# Editing a nanobody against a Pseudomonas tail terminator

The target is a tail terminator protein from Pseudomonas, or possibly one domain of it. The site combines a helical face near its N-terminus with a neighbouring stretch of helix and loop.

Target sequence: MPKATQLTVALKACLEGIKPSAGYVTEVRQVYGLLETPKDKAPTPYIKLRVADDRRTSTAGIQATRVRTYLIEAFFAKSAAEAELDAVGPDILRALGFGLHPHERALPGLIDQEDEIQIDPCEAGAVLHRVTVTVGVTYVESYQ

Starting nanobody: EVQLVESGGGLVQAGGSLRLSCVASGITLANRMLAWYRQPPGNERDWVATIGRRFKIYADSVKGRFTVSRDNAKNTLYLQMNSLEPEDTATYYCWDYDEDIWGQGTLVTVSS

Co-folded model of the target and the binder:
């Protein structure tokens, strides 16, 4: 299993832990990986993962440091309160380990100084509110 | 030098149990993302389980039978294997995500 695949698996597992019994505001009903598609009328809120890019930032011999940019899209029913839309971004960031010592973060290589939260309320023609958290994750890959 | 050394493999009857160990030197295992893989005879290396700081994840073929854990005081990763089947016969490897290093493996043979 490639390192980038293990990283995506770890990210998914961190997000699946977002629930009130674990000290979060949000109750994430399901997390859909890169190739998974939410079923029609999937329970909300749910998260869909996407990769925006994966770029090399440096090299040393046969090793490269790469940054993978994830889009973590949370979807809410039209009836969701504004406070629910505001809470999910911080909940996601805490679940990944923002603010913790690098050794204590749940997601290895998380870049915790360059996150973005975008809130897209449901408009005419759309069915769900969307909150997108964009994060970067560094990892080292070897090319033999 | 960073090293991972697996042990605890051997011959076991179907339905039996084994506990594998992976002892690390040169790194501290606490909070690291670590995995177990296995390579059946004549086949590719398959993922078995991953442990991170706040999660454990298992391949479908081993869910409910295998448990991954770590002991920070002993700097050791464990794989508890219960209800073993002949299909679990393989060389088992531990792997560290950060250093991208493998141990040398420990052979598990499950007889019918």
């Amino acid at each position: 299993m490639p390192k980038a695949t293990q990283l995506t698996v770890a990210l998914k597992a961190c997000l699946e832990g977002i629930k009130p019994s674990a000290g979060y505001v949000t109750e994430v009903r399901q997390v859909y990986g890169l190739l998974e598609t939410p079923k029609d009328k999937a329970p909300t809120p749910y998260i869909k993962l996407r990769v925006a890019d994966d770029r090399r930032t440096s090299t040393a011999g046969i090793q490269a440091t790469r940054v993978r940019t994830y889009l973590i899209e949370a979807f809410f029913a039209k009836s969701a309160a504004e406070a629910e839309l505001d809470a999910v971004g911080p909940d996601i960031l805490r679940a990944l380990g923002f603010g913790l010592h690098p050794h204590e973060r749940a997601l290895p290589g998380l870049i915790d100084q360059e996150d973005e939260i975008q809130i897209d309320p449901c408009e005419a023609g759309a069915v769900l509110h969307r909150v997108t958290v964009t994060v970067g994750v560094t990892y080292v890959e070897s090319y033999q | 030098e960073v090293q991972l050394v697996e042990s605890g493999g051997g011959l076991v009857q179907a339905g039996g149990s084994l506990r594998l160990s992976c002892v690390a030197s040169g790194i501290t295992l606490a909070n690291r993302m670590l995995a177990w893989y296995r390579q059946p005879p004549g086949n590719e290396r398959d993922w078995v389980a991953t442990i991170g700081r706040r999660f454990k994840i298992y391949a479908d073929s081993v869910k409910g039978r295998f448990t991954v854990s770590r002991d920070n005081a002993k700097n050791t990763l464990y794989l508890q294997m219960n209800s073993l089947e002949p299909e679990d016969t393989a060389t088992y490897y531990c792997w560290d995500y950060d250093e991208d290093i493998w141990g040398q493996g420990t052979l598990v043979t499950v007889s019918s």

Residues are numbered sequentially along each chain, not by an antibody scheme. At the start, the nanobody's framework and CDR3 meet target M1, K3 and Q6, its CDR1 reaches target Q6, A10 and P108, and its CDR2 covers target V9, A10, A13, C14, E104 and A106. Every structure and outcome here is computed, and none is measured. Each trial is compared with the baseline, the best design so far, and all edits are to the nanobody.

1. M33I with R54Y gives a predicted loss. In the baseline, M33 lies against target Q6, A10 and P108, and R54 against target A106. Both flexible side chains become stiffer ones, which may fit less easily, but the variant cannot be placed reliably and neither edit can be singled out.

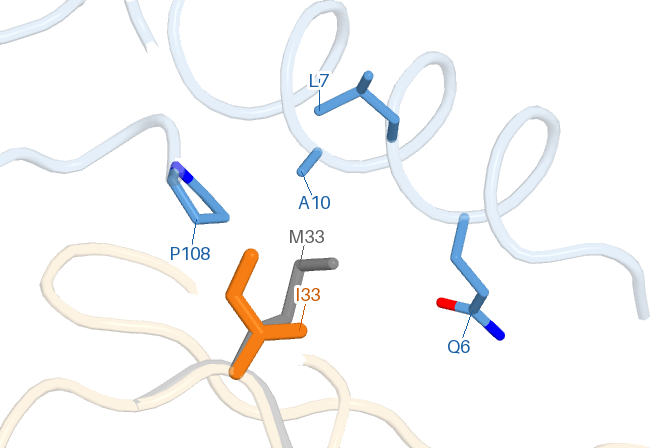
M33I, overlaid on the baseline pose near target Q6, A10 and P108, with the old side chain gray, the new one orange and target residues blue. These views use one predicted model apiece and draw its polar contacts as dashes; the text goes by what most predictions agree on, which may be fewer bonds.

2. F55R and D100T bring a predicted loss. The F55 ring covers a small nonpolar patch formed by target A10, A13 and C14, while D100 only grazes target K3. Putting a charge on that patch is the likelier problem, though there is no dependable pose to confirm it.

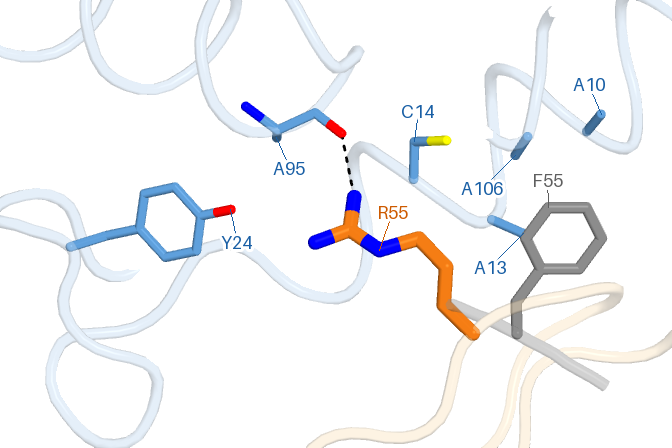
F55R beside target A10, A13 and C14.

3. Pairing R53E with W95E produces a predicted loss. R53 hydrogen-bonds to the backbone of target E104, and W95 rests on target K3 and Q6. The new arrangement is uncertain, but one glutamate would sit near an acidic target residue and the other would replace a broad packing surface.

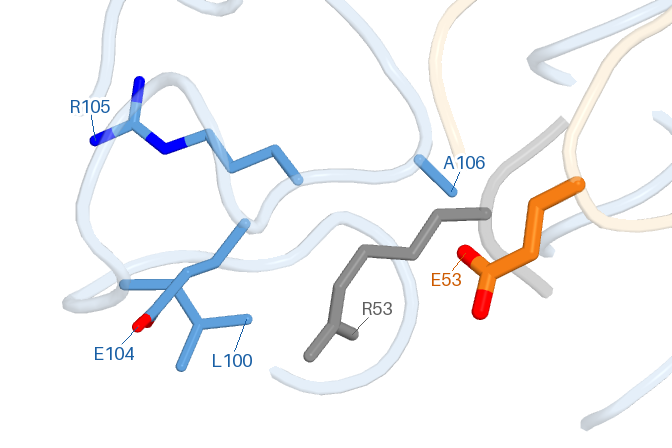
R53E near target E104, R105 and A106.

4. N31G with R54K leaves the prediction essentially unchanged, and the baseline stays. N31 loses its faint touch on target H103, and K54 does not keep arginine's contact with target A106. Elsewhere, W47 reaches target V9 and R53 hydrogen-bonds to the backbone of target H103, which may compensate.

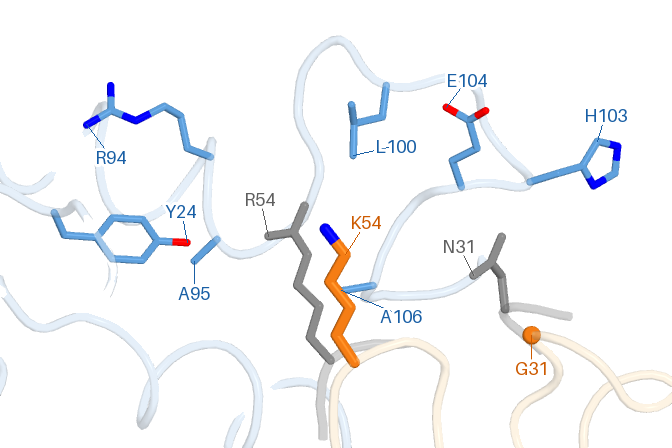
R54K and N31G near target H103, E104 and A106.

5. T50P plus Y97D is a predicted loss. T50 hydrogen-bonds to target Q6, and the Y97 ring lies against target K3, Q6 and P108. Proline has no hydroxyl to offer, and aspartate cannot cover what a ring covers. Either could explain why the variant finds no convincing placement.

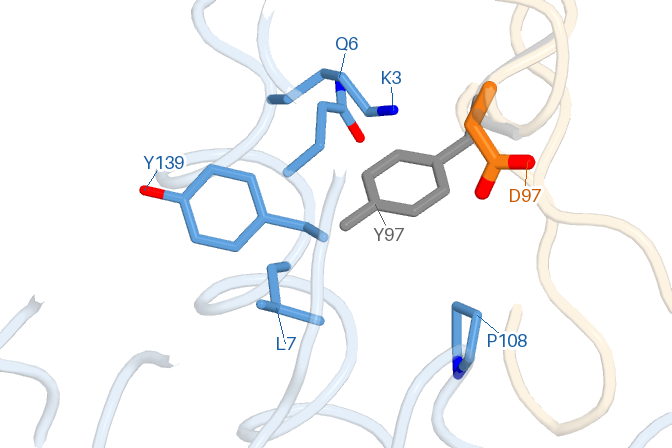
Y97D, overlaid on the baseline pose near target K3, Q6 and P108.

6. Together, F55I, I57V and D98L yield a predicted loss. F55 and I57 jointly cover target V9, A10, A13 and C14, whereas D98 only brushes target K3 and P108. With the pose unresolved, the cause is unclear, but keeping the two CDR2 side chains hydrophobic does not ensure a fit.

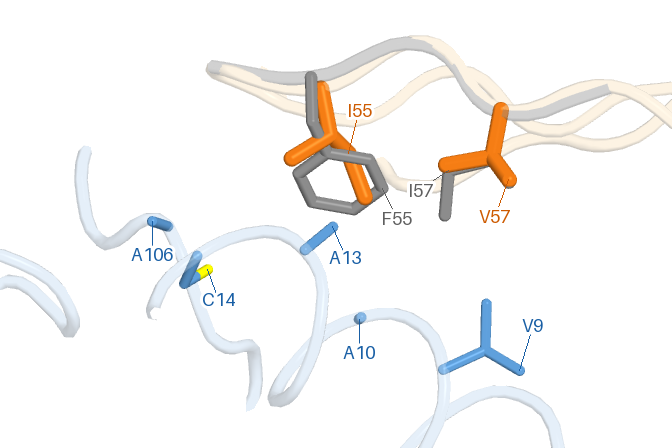
F55I and I57V, overlaid on the baseline pose near target V9, A10, A13 and C14.

7. Y97F with D98E gives a predicted gain, and both edits enter the baseline. F97 keeps the backbone hydrogen bond to target K3 and the packing against target K3, Q6 and P108, and adds target L7. Removing the hydroxyl plausibly suits this nonpolar neighbour. E98 stays as marginal as D98, although its contribution cannot be separated. N31 also gains a hydrogen bond to the backbone of target H103.

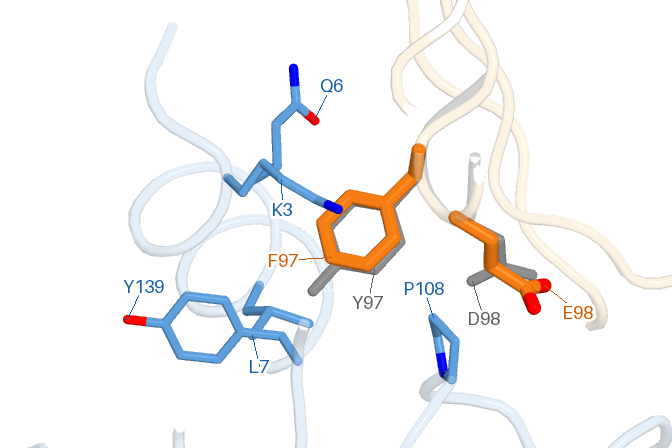
Y97F and D98E beside target K3, Q6, L7 and P108.

8. R53G and F55N lead to a large predicted loss. The edits remove both the arginine that bonds to the backbone of target E104 and the ring over target A10, A13 and C14. No reliable pose emerges, perhaps because CDR2 gives up so much surface with nothing added in return.

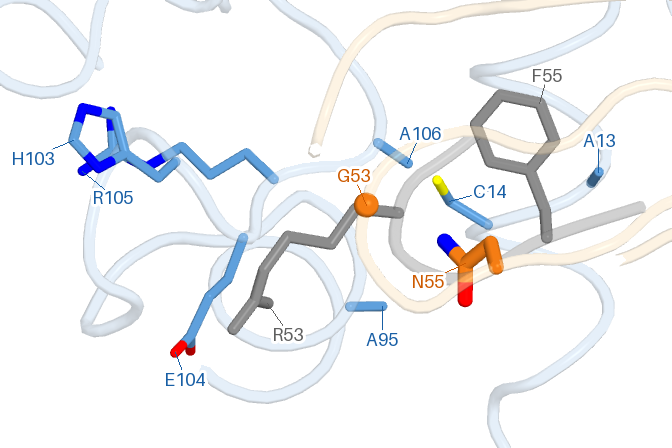
F55N and R53G near target A13, C14 and E104.

9. For T50D, F97W and D100S, the result is a large predicted loss. Aspartate puts a charge where T50 bonds to target Q6, and tryptophan may be too bulky beside target L7 and P108. D100 has little contact to lose. These remain guesses, since the modelled complex is uncertain.

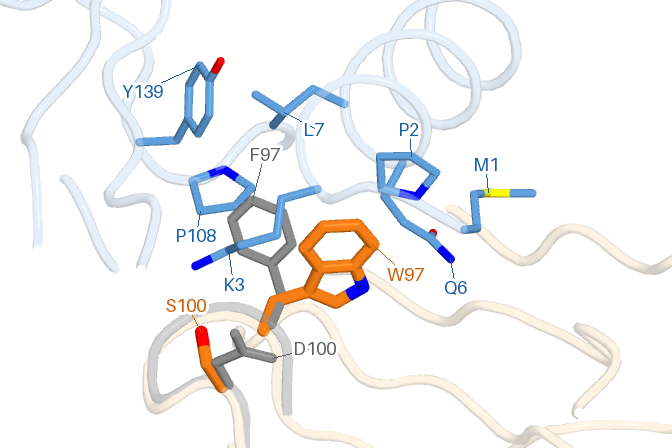
F97W and D100S, overlaid on the baseline pose near target K3, Q6, L7 and P108.

10. Combining F55N with F97L causes a large predicted loss. Two rings disappear, one from around target A13 and C14 and the other from around target K3 and L7. The variant has no trustworthy placement, and leucine may be a poor substitute for a flat ring, but it is not tested alone.

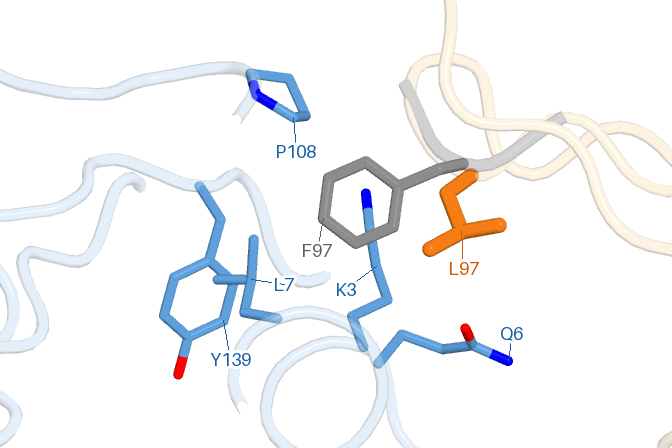
F97L, overlaid on the baseline pose near target K3, Q6 and L7.

11. M33I, G52V and F55N come out about level in the prediction and are not kept. I33 retains only target A10, and N55 holds target A13 and C14 but lets go of A10. Where glycine has no steady contact, V52 meets target A10 and A106. Valine may thus replace some of the missing ring's packing, which would explain why F55N is tolerated here. Elsewhere, W47 and T50 pick up target V9 as I57 loses it.

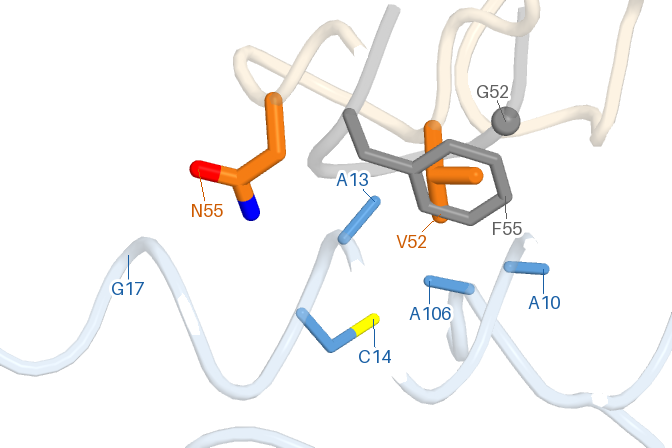
F55N and G52V beside target A10, A13, C14 and A106.

12. F55W with E98I registers a large predicted loss. Tryptophan may crowd target A10, A13 and C14, while isoleucine removes a negative charge from the vicinity of target K3. The structure is too uncertain to distinguish these explanations.

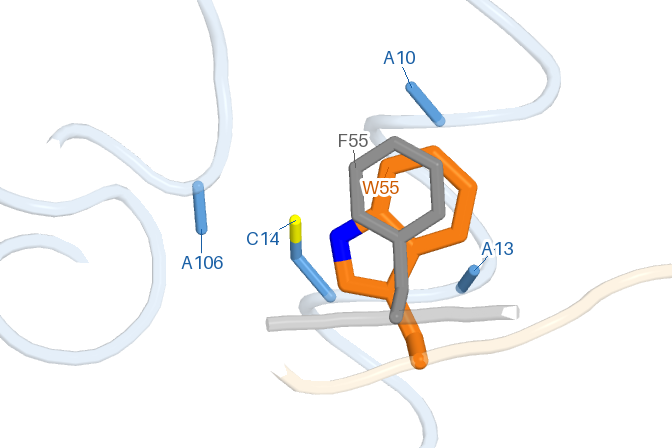
F55W near target A10, A13 and C14.

13. N31T and D100Q result in a large predicted loss. N31 touches target H103 and hydrogen-bonds to its backbone, a link the shorter threonine may not reproduce. D100 only skims target K3. No clear pose is available, and the old contacts do not fully explain so large an effect.

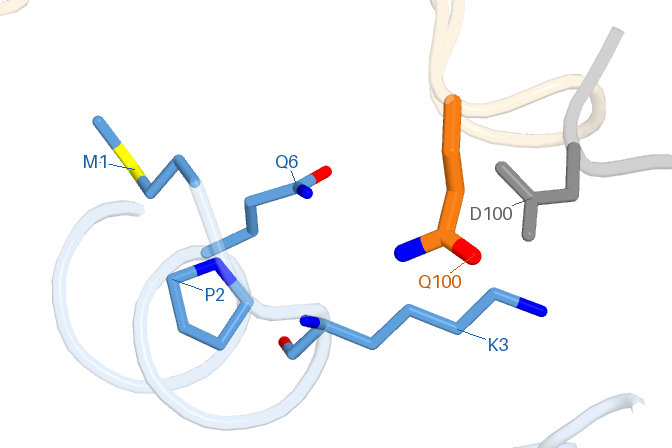
D100Q near target M1, K3 and Q6.

14. G52V, F55N and I57A deliver a large predicted gain, and all three join the baseline. V52 sits against target A10, and N55 against target A13 and C14. A57 hardly reaches target V9 and A13, but W47 now meets V9. D100 moves against target K3, though also near the like charge of target E141, and the hydrogen bonds from N31 and R54 to the target backbone are lost. This variant differs from trial 11 only in having M33 and A57, so the smaller residue at 57 may let the remodelled loop settle better on the helix.

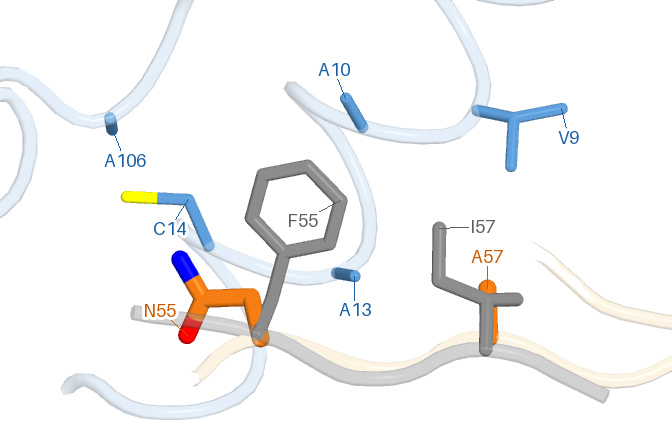
F55N and I57A beside target V9, A10, A13 and C14.

15. With R53E and D100N comes a large predicted loss. In this baseline, R53 hydrogen-bonds to the backbones of target E104 and R105. Glutamate would give up those bonds and might repel target E104. N100 would ease repulsion from target E141 but sacrifice attraction to target K3. The variant's own contacts cannot be established.

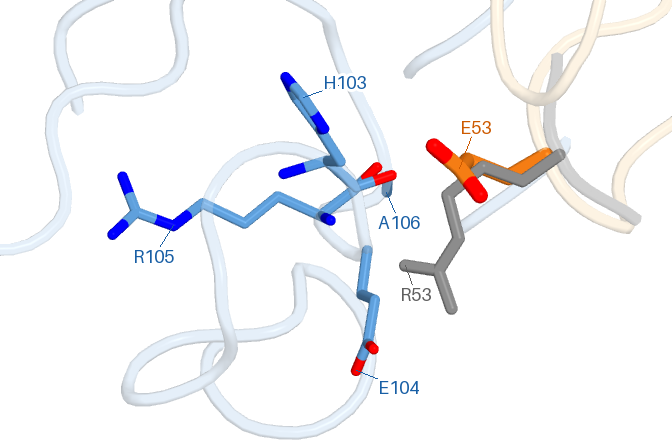
R53E, overlaid on the baseline pose near target E104 and R105.

16. M33I plus R53G makes a predicted gain, and both are carried forward. I33 keeps target A10 and trades target Q6 and P108 for L7, a natural partner for a branched hydrocarbon. G53 surrenders arginine's hydrogen bonds and only brushes target A106. Meanwhile N31, W47 and V52 gain target E104, M1 and C14 respectively, and F97 leaves target P108. Glycine's flexibility may help the loop adjust now that V52 is present. Arginine is evidently dispensable here, which suggests that the losses with R53E owe more to the added charge or the accompanying edits.

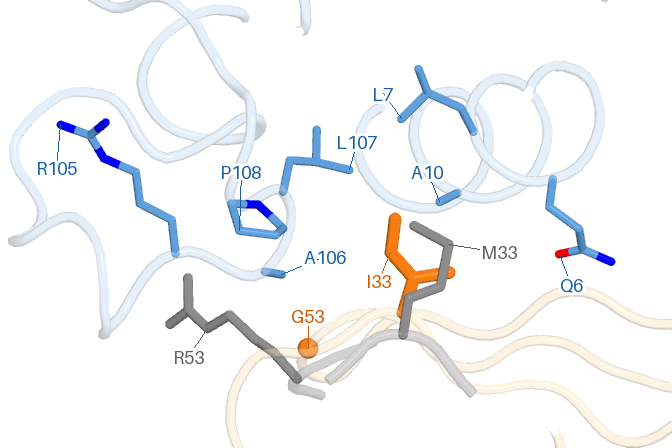
M33I and R53G near target L7, A10, A106 and L107.

17. T28I, A30K and K56T make no appreciable predicted difference, so the baseline stands. Positions 28 and 30 have no lasting target contact before or after. T56 grazes target A13, as lysine does, and also target E16. All three appear too peripheral to matter much.

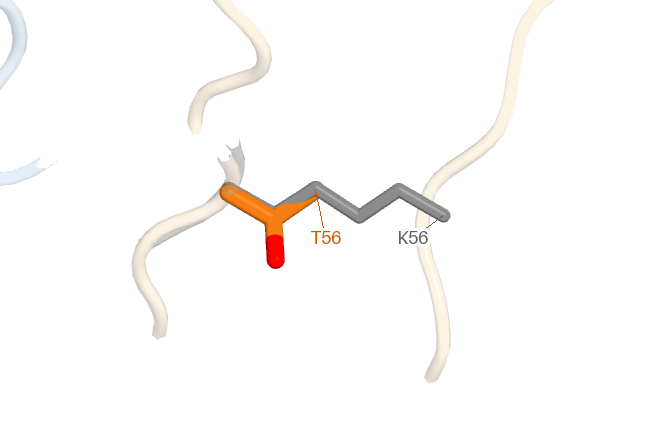
K56T, with no target residue close enough to draw.

18. R32T, I33P and F97V amount to a large predicted loss. R32 scarcely meets target A106, but I33 lies against target A10 and L107, and F97 against target K3, Q6, L7 and Y139. Proline may distort the backbone, and valine probably cannot span the ring's contacts. The variant has no credible pose in which to check either idea.

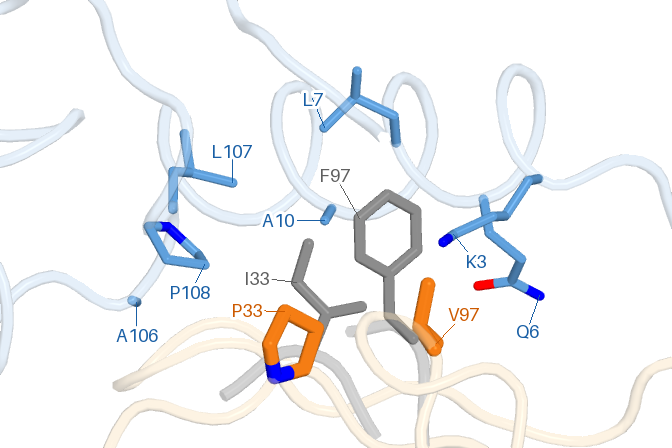
F97V and I33P, overlaid on the baseline pose near target K3, L7, A10 and L107.

The best design overall comes from trial 16 and represents a large predicted gain over the start, with a confidently modelled interface. It carries M33I, G52V, R53G, F55N, I57A, Y97F and D98E.

Final nanobody: EVQLVESGGGLVQAGGSLRLSCVASGITLANRILAWYRQPPGNERDWVATIVGRNKAYADSVKGRFTVSRDNAKNTLYLQMNSLEPEDTATYYCWDFEEDIWGQGTLVTVSS

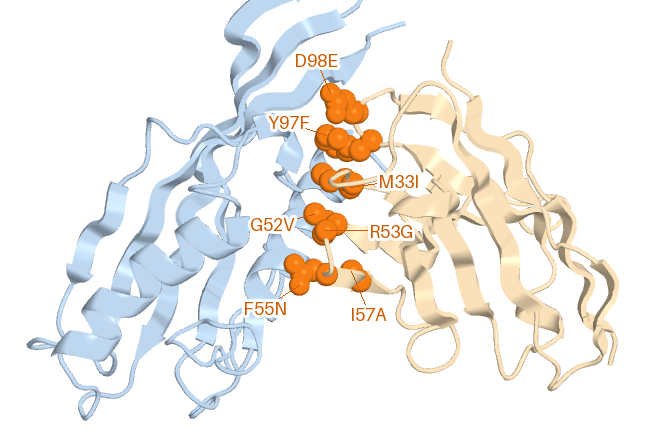
The whole final complex, with the target pale blue, the nanobody pale orange and side chains that differ from the start as orange spheres.

The predictions favor aromatic cover at the start of the target helix. Nanobody W95 and F97 lie on target K3 and Q6, with F97 also reaching target L7 and Y139, while W47 covers target M1 and V9. Polar partners complete the fit: the nanobody's Y37 and T50 hydrogen-bond to target Q6, and its N31 to the backbone of target H103.

Around target A10, C14, A106 and L107, the predictions favor compact, branched hydrophobic side chains at nanobody positions 33 and 52, together with a slimmer CDR2 carrying G53, N55 and A57. These are best treated as a set, because G53 and N55 appear only in predicted losses when V52 is absent.

They disfavor designs with an acid at nanobody position 50, 53 or 95, proline at 33 or 50, arginine or tryptophan at 55, or a nonaromatic or larger residue in place of F97. Each of these comes with other edits, so the individual cautions are inferences.